# Design review: a minibinder against a ubiquinol-cytochrome C chaperone

The target is the ubiquinol-cytochrome C chaperone from Sphingomonadaceae.

Target sequence: MFGRPAKERAALRPLYESVVREARQPAWYRDGGVPDTIDGRFDMLSTLLSIVLLRLEREGEASRRETVLLTEIFIDDMDGSLRQLGIGDLVVGKRVGKIMGALGGRMGAFRDAFAGEGDLREAVRRNIFRDAAPSDAAVAFVAAGLERFHASLAERRADAVLAGEIGR

Starting binder: SEFFKKFKGMEAVLLQIFYRHFEKYLEKYKESGDKESLKNAIRFYNRFKFITEKIEKGEFDFNPLPEDLDELDKELAQ

Predicted complex (target, then binder):
């Protein structure tokens, strides 16, 4: 179960909750056209979390424990919904693999895009809109929002980010 | 802990996540005898080993990770 690691995770809950609050900002869905569905909300949250993980990655090994704990909070949040539906452990195991693939893949795509080595709008289209047919204006709105989020994190100290000071 | 220092970034995080899931389910099995917990402990340990080997060979990529894990789980199902 989640004994001592769960208690360690309590220090990272303010950060996780701040990312959830950012992912729930109505502008993503209303002005950005992100599908207001279970999948669209997952894509938004995992993308913003991946950008926070990119910020923590700059700290190297010093932030690795916090990155693990933050990732575990996200996994538990997603798995909690499945357990309430009575879904078995085999499905939970598949879910963990899917979540880690989604985070690793998004981190790679957005790392490249923010470094100028990838196309940010294509990363947004692929990772947030998927098979939806968003307007160019919608993609641009979301991309600009992610650029501002990324830049805001870059300007903050690591200890402030870890405390959840990532926005409003 | 010393083992994980030779791995970088999210690869190290991934290995730690799988190992911590292994430890969680193994401890649950030790406390309760729950056979599903033992199955999960084995699953996550095998994932940990598989991914460690891929990284050490320079063959690891996050893109096919869910598919690679699904295939591994099928090969080990009993």
């Amino acid at each position: 179960m989640f004994g001592r690691p769960a208690k360690e995770r309590a220090a990272l809950r303010p950060l996780y909750e701040s990312v959830v609050r950012e992912a729930r900002q109505p502008a993503w869905y209303r002005d950005g056209g992100v599908p207001d569905t279970i999948d669209g909300r997952f894509d938004m949250l995992s993308t913003l979390l991946s950008i926070v993980l990119l910020r923590l990655e700059r700290e190297g090994e010093a932030s690795r424990r916090e990155t693990v704990l933050l990732t575990e909070i996200f996994i538990d949040d997603m798995d909690g919904s499945l357990r309430q539906l009575g879904i078995g452990d085999l499905v939970v195991g598949k879910r963990v693999g899917k979540i880690m693939g989604a985070l690793g893949g998004r981190m790679g795509a957005f790392r490249d895009a923010f470094a100028g080595e990838g196309d940010l709008r294509e990363a947004v289209r692929r990772n947030i809109f998927r098979d939806a047919a968003p307007s160019d204006a919608a993609v641009a709105f979301v991309a600009a929002g992610l650029e501002r989020f990324h830049a805001s994190l870059a300007e903050r100290r690591a200890d402030a980010v870890l405390a959840g000071e990532i926005g409003r | 802990s010393e083992f994980f220092k030779k791995f970088k970034g999210m690869e190290a995080v991934l290995l730690q996540i799988f190992y911590r899931h292994f430890e969680k389910y193994l401890e649950k099995y030790k406390e309760s005898g729950d056979k599903e917990s033992l199955k999960n402990a084995i699953r996550f340990y095998n994932r940990f080993k598989f991914i460690t080997e891929k990284i050490e060979k320079g063959e690891f990529d996050f893109n096919p990770l869910p598919e690679d894990l699904d295939e591994l789980d099928k090969e080990l199902a009993q």

All structures and binding effects described here are computed predictions, and none comes from a laboratory measurement.

## The surface around target Gly93 and Met100

The first variant, L65R, is predicted to impair binding severely. In the starting design, Leu65 on binder helix 4 rests against target Met100 and Gly101. With arginine there, the binder has no reliable placement on the target. A long, charged side chain probably suits this patch poorly, since neither methionine nor glycine offers a countercharge. The starting design remains the running best.

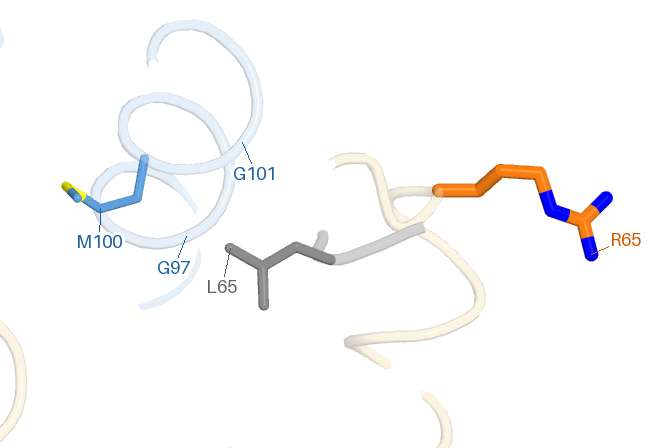
L65R laid onto the earlier design's pose, with the old side chain in gray, the new one in orange, and target Gly97, Met100 and Gly101 in blue. Throughout, dashed lines are the polar contacts of just the one model drawn; a bond that most other predictions lack is treated as absent in the text.

With S37D and R47Y together, predicted binding is greatly reduced. Both sit on binder helix 3, where position 37 makes no lasting target contact before or after. Binder Arg47 donates a hydrogen bond to the backbone of target Gly93, whereas the tyrosine only grazes target Gly93, Lys94 and Gly97. Binder Arg20 also leaves target Val68, and binder Leu65 leaves target Met100. Neither change can be blamed separately.

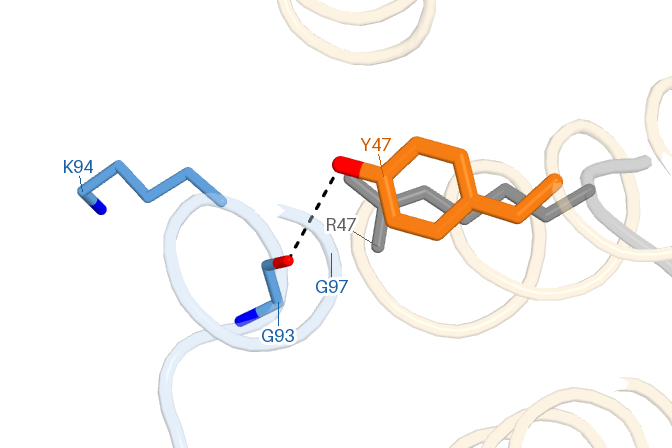
R47Y beside target Gly93, Lys94 and Gly97.

Pairing K5R with F44L is computed to be strongly unfavorable. Position 5 on binder helix 1 skims target Glu61 and Arg64 with either side chain. On binder helix 3, Phe44 covers target Gly93 and Val96, but leucine keeps only a faint contact with Gly93. The pose shifts, and binder Leu65 loses target Met100. A flat ring may cover the backbone exposed at a glycine better than leucine can, although F44L is not tested alone.

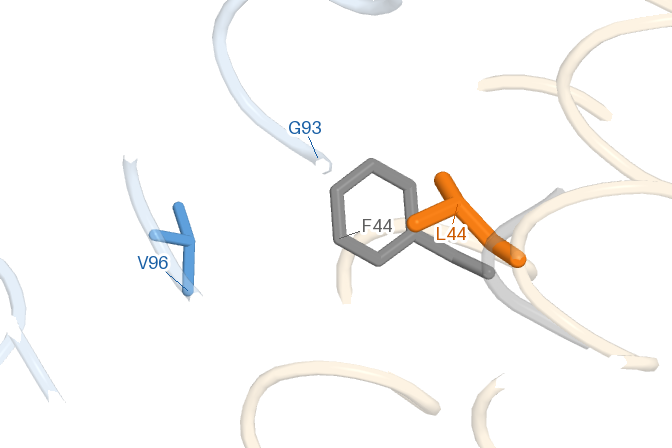
F44L with target Gly93 and Val96.

L14M with E36D is expected to hurt binding. Position 14 on binder helix 2 lies against target Met100 as either leucine or methionine, and binder position 36 has no steady partner. The losses appear elsewhere: binder Ile17 parts from target Glu72, and binder Leu65 from target Met100. The longer methionine might crowd its neighbors, but an effect of the aspartate on helix 3 is also possible.

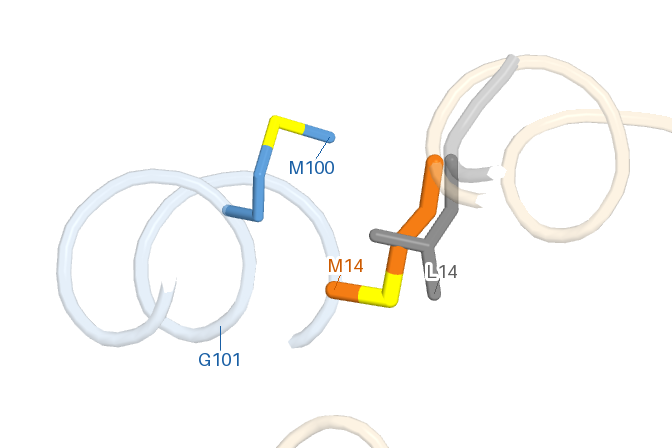
L14M next to target Met100 and Gly101.

For Y25D, predicted binding is reduced. Tyr25 on binder helix 2 brushes target Arg83 and Val92, while aspartate makes no sustained contact. An acid could in principle pair with that arginine, but this short one apparently does not reach it, and it gives up the ring's nonpolar surface near the valine.

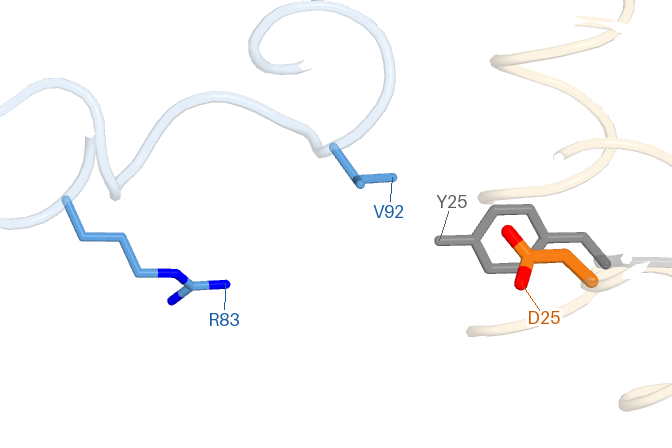
Y25D with target Arg83 and Val92.

F62H is predicted to impair binding greatly. Phe62, in a binder loop, lies over target Met100 and Gly104, and the smaller, more polar histidine holds neither. Other contacts rearrange: binder His21 meets target Ile75, binder Asn40 hydrogen-bonds to the backbone of target Asp89, and binder Pro66 leaves target Lys98. Binder Asp34 also comes close to the like charge of target Asp89. The phenylalanine appears to be a hydrophobic anchor that helps set the pose.

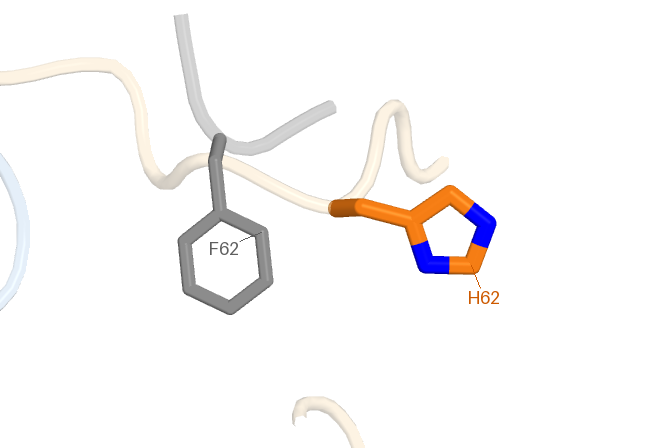
F62H, with the old binder laid onto the new pose and no target residue near enough to be drawn.

## Binder helix 2 and the target stretch from Arg64 to Ile75

The variant carrying Q16F and F44R is computed to be highly unfavorable. In the running best, binder Gln16 sits against target Arg64 and Val68, and binder Phe44 against target Gly93 and Val96. The variant yields no trustworthy complex, so its new contacts cannot be read. A charge on the nonpolar patch at position 44 is a plausible cause, as is extra bulk at position 16.

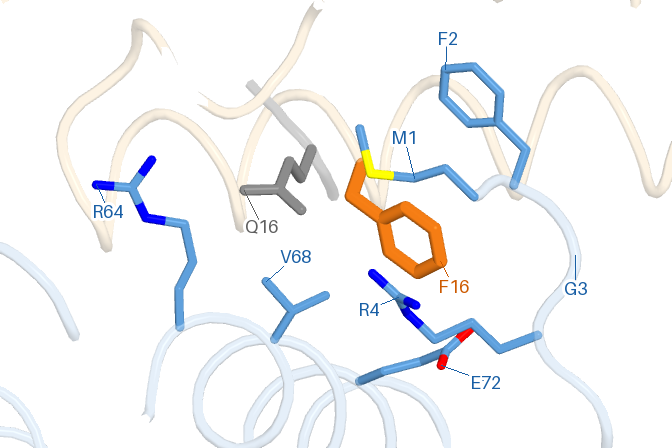
Q16F among target Met1, Phe2, Gly3, Arg4, Arg64, Val68 and Glu72.

K5Y plus I17L is expected to hurt binding badly. Binder Lys5 is peripheral, but Ile17 nestles among target Thr71, Glu72, Ile75 and Met100, bridging two stretches of the target. After the changes, the binder's position is uncertain. Leucine is similarly hydrophobic but branches at a different carbon, so the site may be selective for shape, though the new tyrosine could also be responsible.

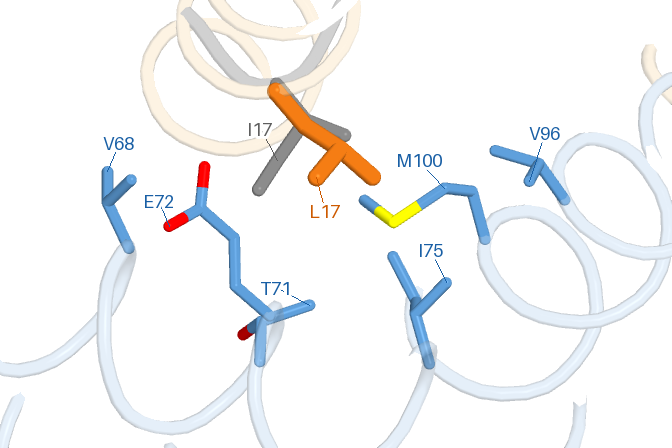
I17L laid onto the earlier design's pose, with target Val68, Thr71, Glu72, Ile75, Val96 and Met100.

Predicted binding is essentially unchanged by K28L. Neither lysine nor leucine at this helix 2 position engages the target steadily, which may explain the tolerance. Binder Leu65 picks up target Gly97, while binder Phe7 loses its backbone hydrogen bond to target Arg64. The change is not carried forward.

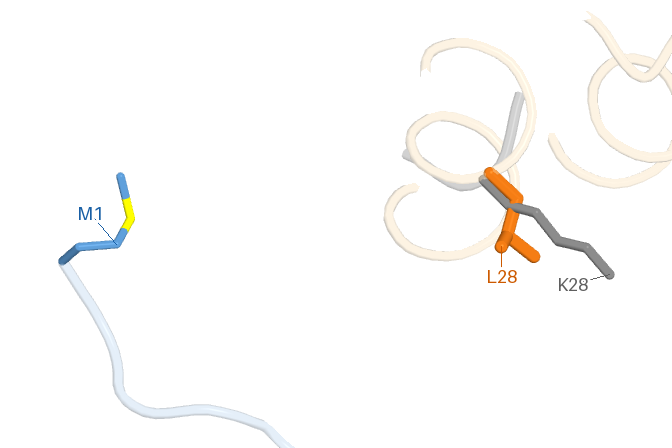
K28L with target Met1.

A12L is computed to be very unfavorable. Ala12 on binder helix 2 tucks its methyl group against target Arg64, and with leucine no dependable pose emerges. The same arginine forms hydrogen bonds with the backbone of binder Phe4 and Phe7, so there is probably little room here for a larger side chain.

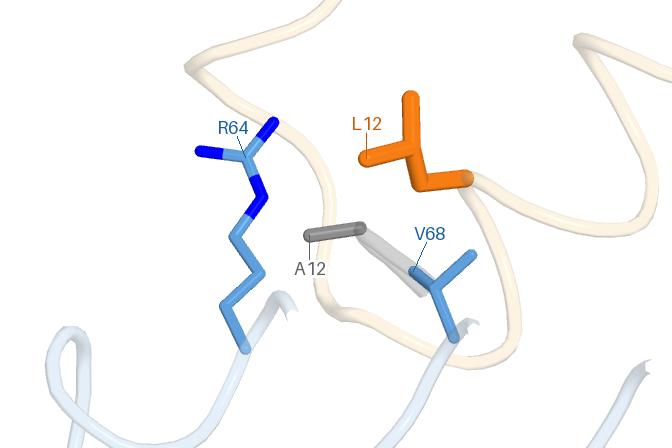
A12L beside target Arg64 and Val68.

Combining K5R and V13Q is predicted to impair binding sharply. Binder Val13 fits against target Thr67 and Val68, whereas binder Lys5 hardly reaches the target. The variant cannot be placed with confidence. Swapping a compact nonpolar group for a longer, polar amide is the likelier problem, but K5R is never tested alone and cannot be cleared.

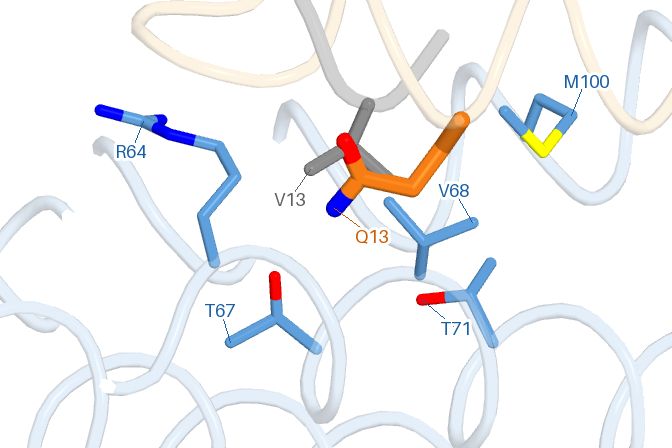
V13Q with target Arg64, Thr67, Val68, Thr71 and Met100.

On its own, I17V is expected to hurt binding. Valine, one carbon smaller than isoleucine, keeps target Met100 but no longer fills the space by target Thr71, Glu72 and Ile75. Binder Phe4 also loses its backbone hydrogen bond to target Arg64, and binder Arg20 loses target Val68. The full reach of isoleucine seems to help seat helix 2. The running best is still the starting design.

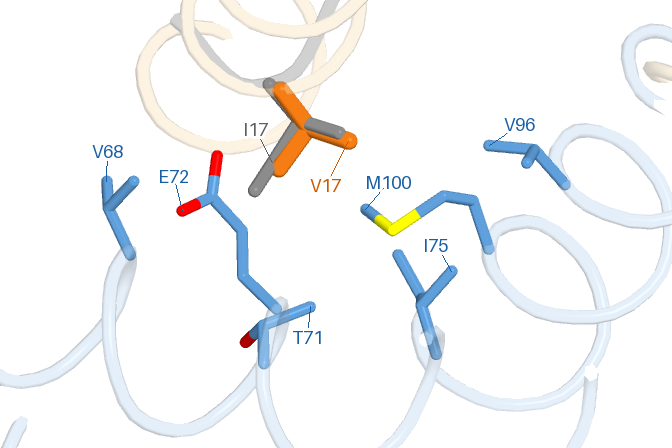
I17V surrounded by target Val68, Thr71, Glu72, Ile75, Val96 and Met100.

## The interface rim and the nonpolar patch at target Met100

With K28R and R47Y together, predicted binding is improved. Binder Arg28 makes glancing contact with target Asp89, where lysine had no steady partner. Binder Tyr47 gives up the arginine's hydrogen bond and lies against target Gly93, and binder His21 gains target Ile75. A ring over a glycine and a positive charge near an acid are both reasonable matches. Yet R47Y fares very poorly alongside S37D, so its partner change matters and neither change here earns sole credit. Both enter the new running best.

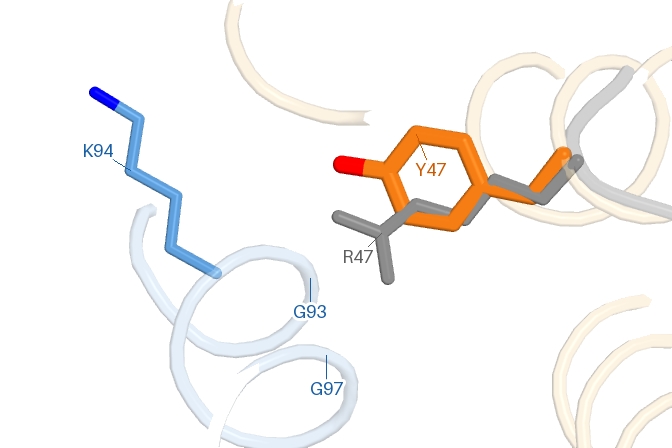
R47Y with target Gly93, Lys94 and Gly97.

Adding M10F and E23R to that design is computed to be strongly unfavorable. Met10 on binder helix 2 contacts target Leu53 and Met107; phenylalanine keeps both and adds target Met100, Leu103 and Gly104. Binder Arg23 drops the light contact that glutamate has with target Phe2. Farther away, binder His21 loses target Ile75 and binder Phe44 loses target Val92. The rigid ring may gain local contact at the cost of the wider fit, although the charge reversal could also contribute.

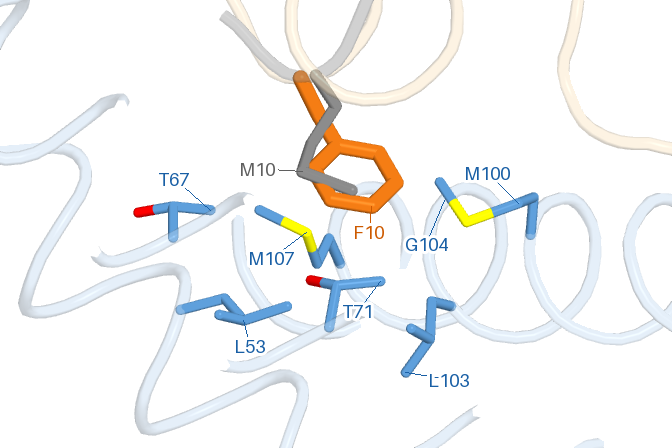
M10F among target Leu53, Thr67, Thr71, Met100, Leu103, Gly104 and Met107.

L14A together with L69Q is expected to hurt binding severely. Binder Ala14 retains just a trace of the leucine's contact with target Met100. On binder helix 4, Leu69 skims target Gly93 and Gly97, and glutamine instead skims Gly97 and Lys98. Binder Phe62 gains target Gly101, but binder Met10, His21 and Leu65 lose target Leu53, Ile75 and Met100, respectively. The loosening is widespread, and this pair alone does not show which change causes it.

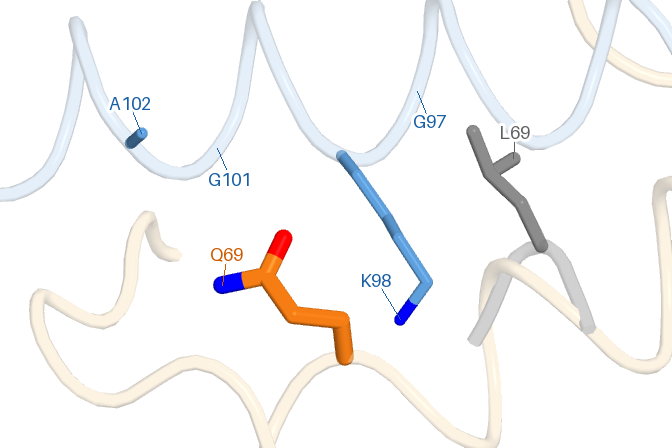
L69Q, with the old binder laid onto the new pose, near target Gly97, Lys98, Gly101 and Ala102.

For F4H with E23I, predicted binding is much reduced. Phe4 on binder helix 1 hydrogen-bonds through its backbone to target Arg64, which histidine merely brushes. Binder Ile23 lacks the glutamate's faint contact with target Phe2. Binder His21 and Leu65 again lose target Ile75 and Met100. The phenyl ring may help position the backbone of helix 1, but both variants that replace binder Glu23 fare poorly, so the glutamate may matter too.

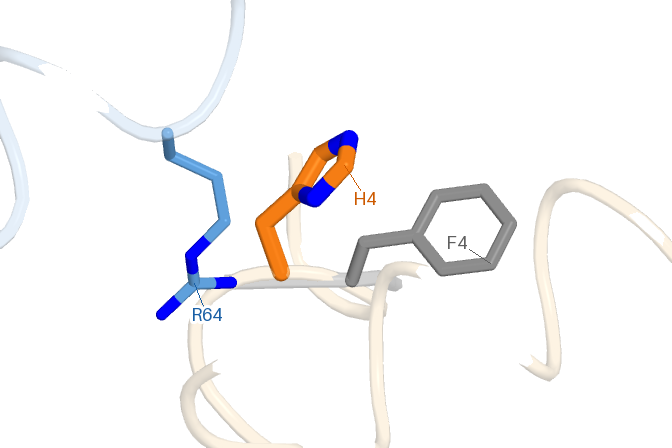
F4H beside target Arg64.

K30I is predicted to impair binding. Position 30 on binder helix 2 has no steady target contact with either side chain, yet the salt bridge between binder Asp70 and target Lys94 disappears. The local contacts do not explain this result.

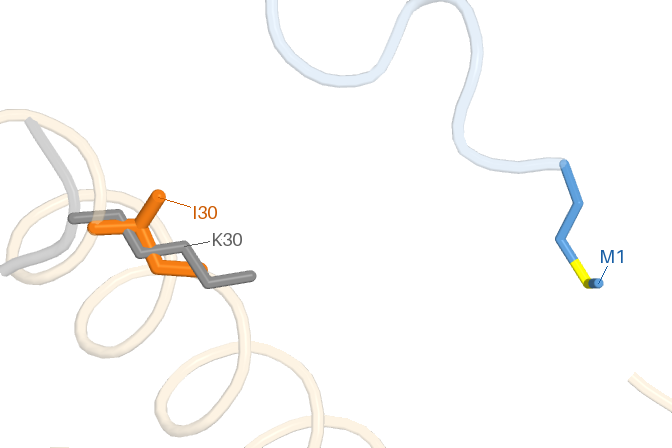
K30I with target Met1.

L14A alone is computed to be favorable. Alanine largely withdraws from target Met100, and binder Phe18 now settles against that methionine. Binder Phe62 gains target Gly101, while binder Ile17 loses target Ile75. A small residue at position 14 probably leaves room for the nearby rings to close in, which fits the poorer result of the variant with methionine there. The contrast with the earlier L14A pair points to L69Q as the damaging change in that combination. L14A joins the running best.

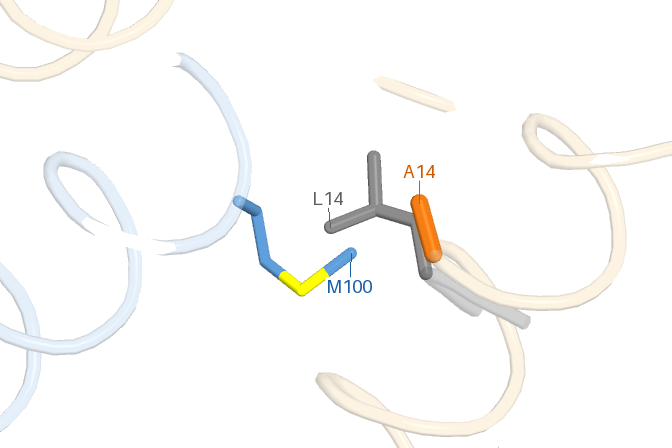
L14A beside target Met100.

## The complete interface

The best design overall carries L14A, K28R and R47Y. Its predicted binding is greatly improved over the start, and its interface is modelled with confidence.

Final binder: SEFFKKFKGMEAVALQIFYRHFEKYLERYKESGDKESLKNAIRFYNYFKFITEKIEKGEFDFNPLPEDLDELDKELAQ

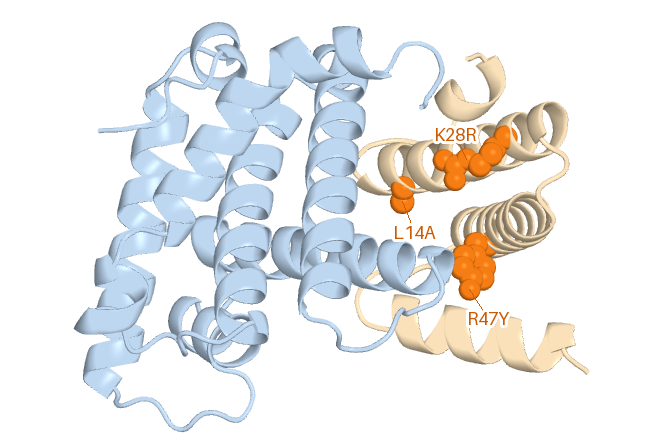
The whole final complex, with the target in pale blue, the binder in pale orange, and the side chains changed by L14A, K28R and R47Y as orange spheres.

## What the target wants from a binder

The predictions favor hydrophobic cover around target Met100, supplied by binder Ile17, Phe18, Phe62 and Leu65, with a small alanine at position 14. Single changes support isoleucine over valine at 17, phenylalanine over histidine at 62, and leucine over arginine at 65. Nearby, flexible binder Met10 fits target Leu53, Leu103 and Met107.

Along target Arg64 to Glu72, they favor compact side chains at binder positions 12 and 13, with the clearer evidence for Ala12. The best design also retains backbone hydrogen bonds from binder Phe4 and Phe7 to target Arg64, and a salt bridge from binder Arg20 to target Glu72.

Around target Val92, Gly93 and Val96, the favored binder side chains are aromatic: Tyr25, Phe44 and Tyr47, the last supported only in company with Arg28. Binder Asp70 adds a salt bridge to target Lys94.

The predictions argue against charged or polar replacements at the nonpolar contacts, bulk at position 12, and glutamine at 69 alongside Ala14. They also favor judging the whole fit, since richer contact at one position can accompany a poorer design, and a residue without a target partner, such as binder Lys30, is not necessarily free to change.